User: The target is the bacterial UPF0235 protein BWZ02_01255: MSTSPNPAAANTPAWLRPHSNGVLLRLHVQPRAGRTEVCGEFGDRLKLRVAGPPVDNKANREIIAFLAKALAVSRGEITIVRGETGRDKDVLAHGVTAAAAAAALRT

My starting nanobody, numbered sequentially along the chain, is: QVQLQESGGGLVQPGGSLRLSCAASGSISGYHLVGWYRQAPGKQREPVAISKSGYPITYAEPVKGRFTISRDNAQNKVYLQMNSLKPEDTAVYYCWLWKGGGGYESWGQGTQVTVSS

A model of the two together, with the target as the first chain:
């Protein structure tokens, strides 16, 4: 009996969805924090406090940098695909499995 | 891509201890995530203990204070010390490694842990 299990579908948090070649992360962001950090869940989204002022371009770059480091991928693998100017953001992260993303970002 | 083999499972009474070992066929130094998952009968696989490069170890809430993950990079082994075992800990335990983006994910074959009074 062959078992090559992938737990991605099991115990997948509401804020994480498998996507082609990676995962979709559903974030709720809060700018003007002292440091960027995951702060649990906000509804069905992962709450992320974001360091620095709420200038969209700068906040988005900080989000991308944080996720790239946490997921051990290059910044080019992280793309904000929805909510670029809002607090609720959908982010594609390529080059990671759902198991890895959940493990890296779960508090 | 490394191959993983778990050992150290078995039958134990509640309150007992077991130490799981995971032998890797190659170097594990440089893997971003190293951890243990478990799957109980009729349930979905869940993370138990995850060691993250550059971050604190994460333990599942039911096992905090009872389980400890560790590793020996020189011998390419990962361990899970399980103390104060409970019937709810009964599961197949899987070693898991993820090297990082663009890298390999490896799963072991699993070792059975049964906690029964």
């Amino acid at each position: 009996m062959s078992t090559s299990p992938n737990p991605a579908a099991a115990n997948t948090p509401a804020w994480l969805r498998p996507h082609s070649n990676g995962v979709l992360l559903r974030l709720h962001v809060q700018p003007r924090a002292g440091r960027t950090e995951v702060c649990g869940e906000f509804g069905d989204r992962l709450k992320l406090r974001v360091a620095g002022p709420p200038v969209d371009n700068k906040a988005n770059r900080e989000i991308i940098a944080f996720l790239a480091k946490a997921l051990a991928v290059s910044r080019g693998e992280i793309t904000i695909v929805r909510g670029e100017t809002g607090r609720d953001k959908d982010v594609l992260a390529h080059g990671v499995t759902a198991a890895a993303a959940a493990a890296a970002l779960r508090t | 891509q490394v191959q993983l083999q778990e050992s150290g499972g078995g039958l134990v009474q509640p309150g007992g201890s077991l130490r799981l070992s995971c032998a890797a066929s190659g170097s594990i130094s440089g893997y971003h995530l190293v951890g243990w998952y478990r799957q109980a009968p009729g349930k979905q696989r869940e993370p138990v203990a995850i060691s993250k490069s550059g971050y604190p170890i994460t333990y599942a809430e039911p096992v905090k204070g009872r389980f400890t993950i560790s590793r020996d990079n020189a011998q390419n082994k990962v361990y899970l010390q399980m103390n104060s075992l409970k019937p709810e800990d009964t599961a197949v335990y899987y070693c898991w490694l993820w090297k990082g983006g663009g890298g390999y994910e490896s799963w072991g074959q699993g070792t059975q842990v049964t906690v029964s009074s």

Expert: All structures and binding outcomes discussed here are computed predictions, not measurements.

User: Binder T58, in CDR2, touches target T107. Is the T58Y variant worth synthesizing for tighter binding?

Expert: Yes, likely: it is predicted to bind better and becomes the working design. Y58 reaches target R106 as well as T107, probably because its ring offers a broader surface. Binder Q44 and R45 also gain contacts with target N11.

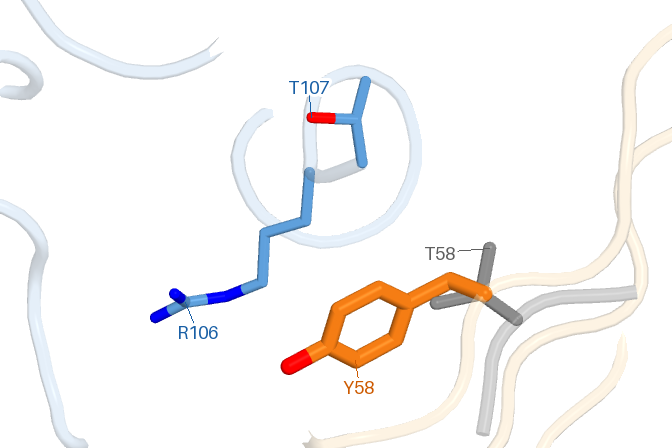
T58Y beside target R106 and T107, with the old side chain gray, the new one orange and target residues blue. The close-ups each come from a single predicted structure, whose polar contacts are dashed; a bond that most other predictions lack is treated as absent in the text.

User: Binder W96, in CDR3, lies against target A99, A100 and A103. What happens to affinity with W96K?

Expert: Predicted affinity falls sharply, and no reliable binding pose emerges. These helical alanines probably need a broad nonpolar partner and offer nothing to offset lysine's charge. W96 stays.

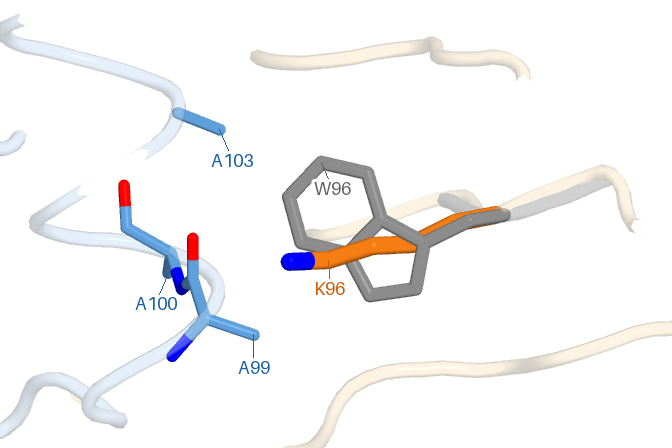
W96K overlaid on the earlier pose, with target A99, A100 and A103.

User: Binder Y58 rests on target R106 and T107. Does Y58S make this a better binder?

Expert: No, it is predicted to be a worse one. Serine only grazes those residues, and is probably too short to replace the ring.

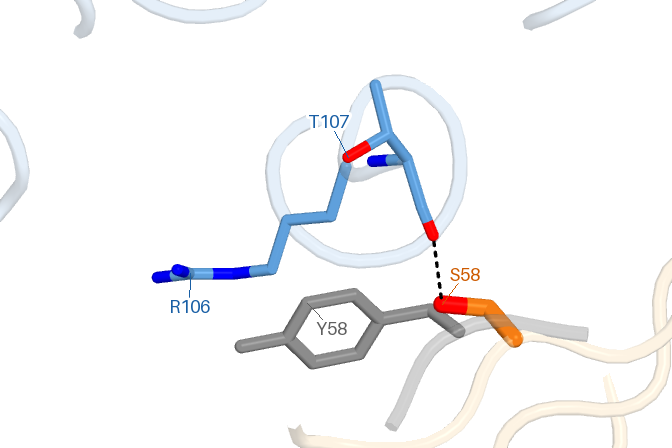
Y58S beside target R106 and T107.

User: At that same contact, is Y58F worth making?

Expert: Probably not; predicted binding is about the same, so Y58 stays. Phenylalanine still meets target R106 and T107, suggesting that the ring matters and the hydroxyl is dispensable.

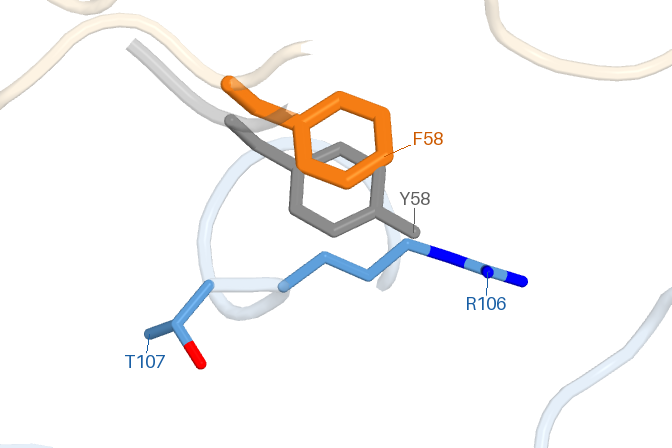
Y58F beside target R106 and T107.

User: And how does affinity respond when Y58M replaces that ring?

Expert: Computed affinity falls. Methionine keeps the contact with target R106 but loses T107. A flexible nonpolar chain apparently covers this spot less well than a flat ring.

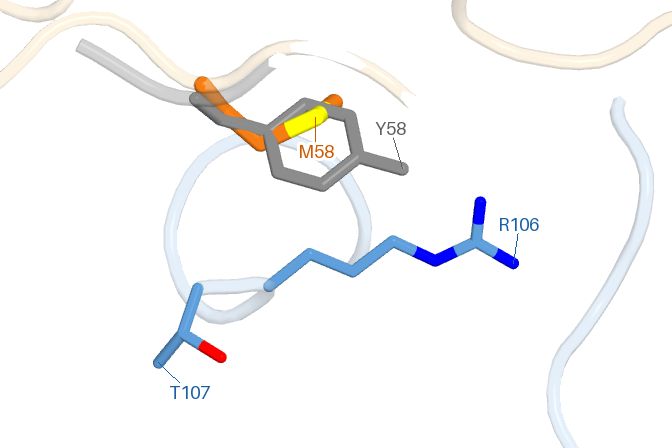
Y58M beside target R106 and T107.

User: Binder I50, in CDR2, touches target A103. Does I50T improve the binder?

Expert: No, modelled binding is worse, so I50 stays. Threonine still touches A103, but binder K52 loses its hydrogen bond to target R106, while binder Y55 and Y58 lose target A70 and T107, respectively. The substitution may shift how CDR2 sits.

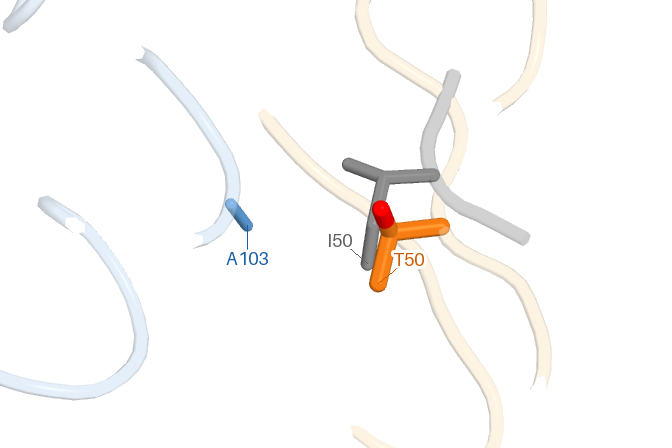
I50T beside target A103.

User: Binder Y55, also in CDR2, leans on target F66 and A70. Is Y55S worth synthesizing?

Expert: No, it is expected to bind far worse, and its placement on the target is uncertain. Serine probably cannot cover the nonpolar patch that the ring reaches.

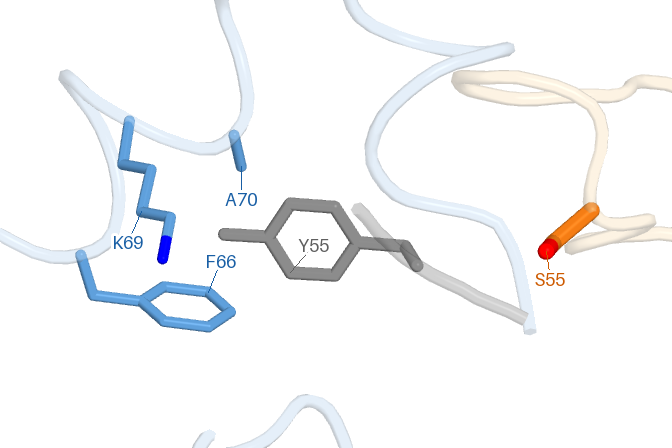
Y55S overlaid on the earlier pose, with target F66, K69 and A70.

User: Binder W98, in CDR3, contacts target L71, V96 and A100. What does W98Y do to affinity?

Expert: Predicted affinity falls, so the working design is unchanged. Tyrosine keeps V96 and A100 but trades packing against L71 for a hydrogen bond to its backbone. Elsewhere, binder G103 gains a backbone bond to target G95, while binder P47 and Y55 lose target R106 and A70. In this setting, the lost packing may outweigh the new bonds.

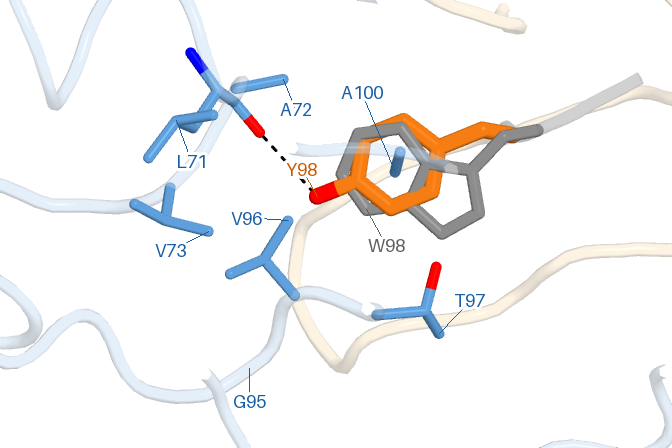
W98Y among target residues including L71, G95, V96 and A100.

User: Binder G100, in CDR3, just brushes target A72. Does G100F give a better binder?

Expert: No, a far worse one in the prediction, with no dependable pose. The loop may need glycine's backbone flexibility, or may lack room for a ring.

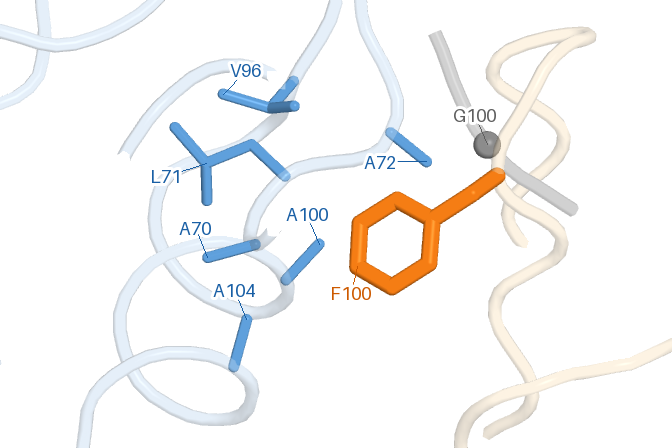
G100F with nearby target residues including A70, L71 and A72.

User: Binder K52, in CDR2, touches target A104 and hydrogen-bonds to the backbones of A104 and R106. Is K52Q worth making?

Expert: Yes, likely: predicted binding improves, and K52Q joins the working design. Glutamine keeps both A104 interactions and exchanges the R106 bond for bonds to target T107 and the A70 backbone, although binder R45 loses its backbone bond to target N11. A neutral amide that both donates and accepts hydrogen bonds may bridge this site better.

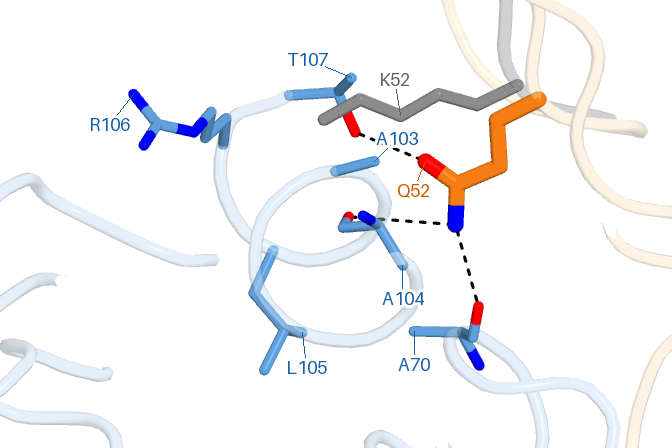
K52Q among target residues including A70, A104, R106 and T107.

User: Binder Q52 now bonds to target A70, A104 and T107, and binder Y58 skims R106 and T107. Binder W96 covers target A99, A100 and A103, and binder E105 hydrogen-bonds to T97. What happens to affinity with Q52I, Y58Q, W96V and E105K together?

Expert: Computed affinity drops steeply, with no convincing pose, so none is kept. Lost hydrogen bonds, lost aromatic surface and the charge reversal could all contribute, but their effects cannot be separated.

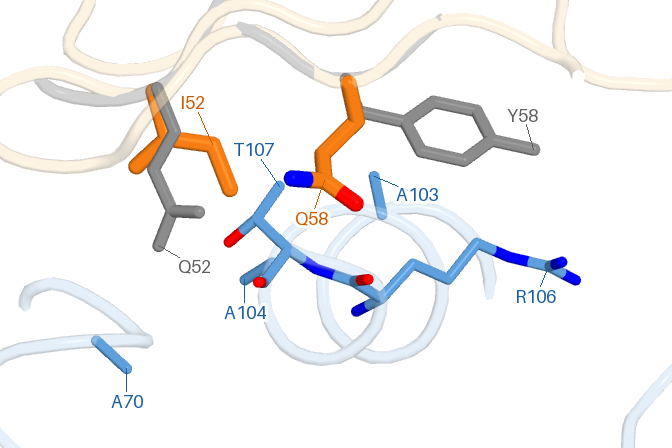
Q52I and Y58Q overlaid on the earlier pose, with target A70, A103, A104, R106 and T107.

User: Binder L33, in CDR1, sits against target A100 and A104. Does L33K make the binder better?

Expert: No, it is predicted to be much worse and finds no clear placement. Burying a charge against these alanines is probably costly, and L33 stays.

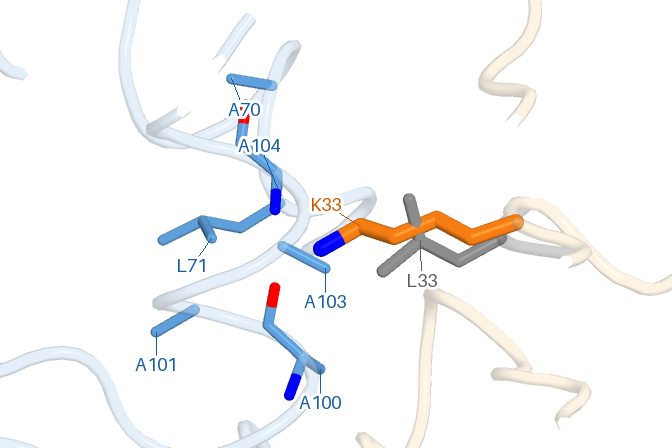
L33K overlaid on the earlier pose, with target residues including A100 and A104.

User: Alongside that L33 contact, binder I50 touches target A103, binder W98 meets target L71, V96 and A100, and binder I57 has no consistent contact. Is a variant combining L33M, I50N, I57L and W98Y worth synthesizing?

Expert: Yes, likely: it is predicted to bind better, and all four enter the working design. M33 adds target A103 to A100 and A104, N50 only grazes A103 and R106, and L57 still has no regular partner. Y98 touches A100 and bonds to the L71 backbone, while binder G102 loses its backbone bond to target G95.

Methionine's wider reach may help, but no substitution can be credited alone. Since W98Y by itself is unfavorable in the earlier design, its cost may be offset here or depend on its neighbors.

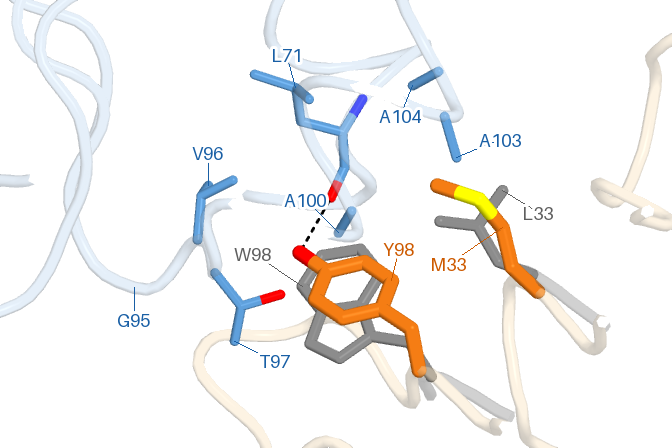
W98Y and L33M among target residues including L71, A100, A103 and A104.

User: Binder S53, in CDR2, makes no stable target contact. What happens to affinity with S53R?

Expert: Predicted affinity holds about steady, so S53 stays. Arginine finds no lasting partner either, which probably explains the indifference.

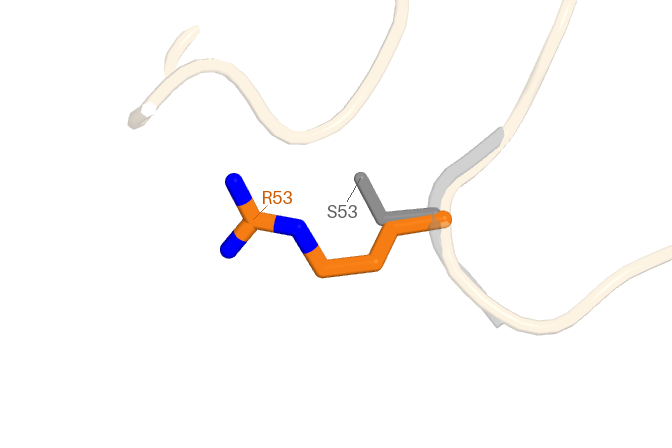
S53R, with no target residue close enough to be drawn.

User: Binder M33 spans target A100, A103 and A104. Does M33W improve binding?

Expert: No, modelled binding is far worse, without a trustworthy pose. The rigid indole is probably too bulky for a space that accepts leucine or methionine. M33 stays.

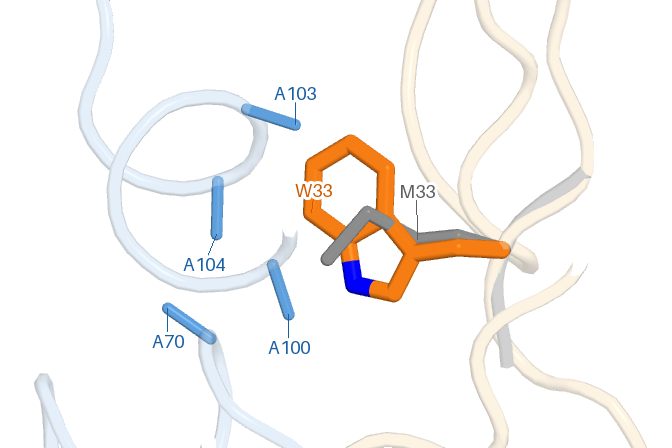
M33W overlaid on the earlier pose, with target A70, A100, A103 and A104.

User: Binder H32, in CDR1, touches target A72 and hydrogen-bonds to the A70 backbone. Is H32Y worth making?

Expert: Probably not; predicted binding is essentially unchanged, so H32 stays. Tyrosine keeps those interactions, adds packing against target A70 and bonds to the K69 backbone, but binder W96 loses target A103. The gains and loss may cancel.

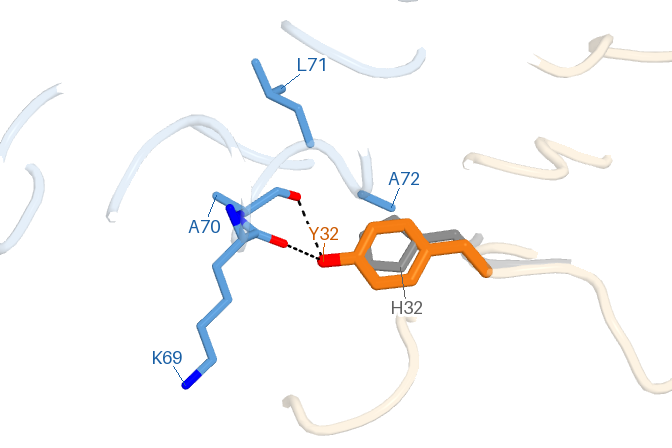
H32Y beside target K69, A70, L71 and A72.

User: Which design is best overall, and what does this target want from a binder?

Expert: The best carries L33M, I50N, K52Q, I57L, T58Y and W98Y. It has a confidently modelled interface and is predicted to bind far better than the start.

Its sequence is: QVQLQESGGGLVQPGGSLRLSCAASGSISGYHMVGWYRQAPGKQREPVANSQSGYPLYYAEPVKGRFTISRDNAQNKVYLQMNSLKPEDTAVYYCWLYKGGGGYESWGQGTQVTVSS

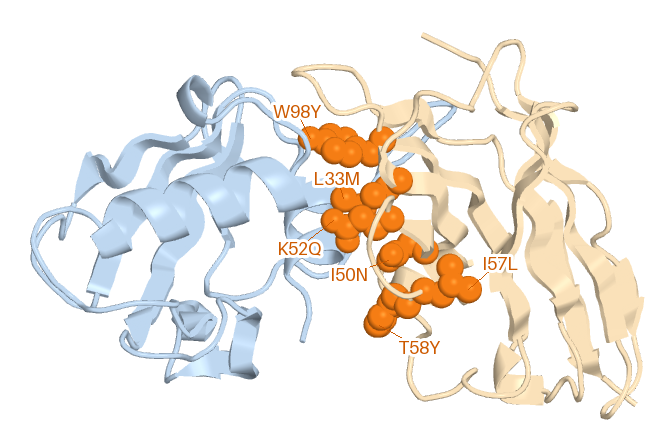
The final complex, with the target pale blue, the binder pale orange and side chains that differ from the start as orange spheres.

The predictions favor nonpolar cover for the target's alanine-rich helices: tryptophan at binder position 96 over A99, A100 and A103, a flexible, medium-sized chain at 33 against A100 and A104, and tyrosine at 55 against A70. Position 58 does best with an aromatic ring, tyrosine or phenylalanine, beside target R106.

Around that patch, they favor glutamine over lysine at binder position 52, bonding to the target's A70 backbone. Binder H32, Y98 and G101 bond to the backbone from target A70 to A72, and binder E105 bonds to T97, though the value of each bond is not isolated. N50 and Y98 are supported only in combination with M33 and L57.

The predictions argue against lysine at binder positions 33 or 96, bulky rings at 33 or 100, and giving up the rings at 55 or 58.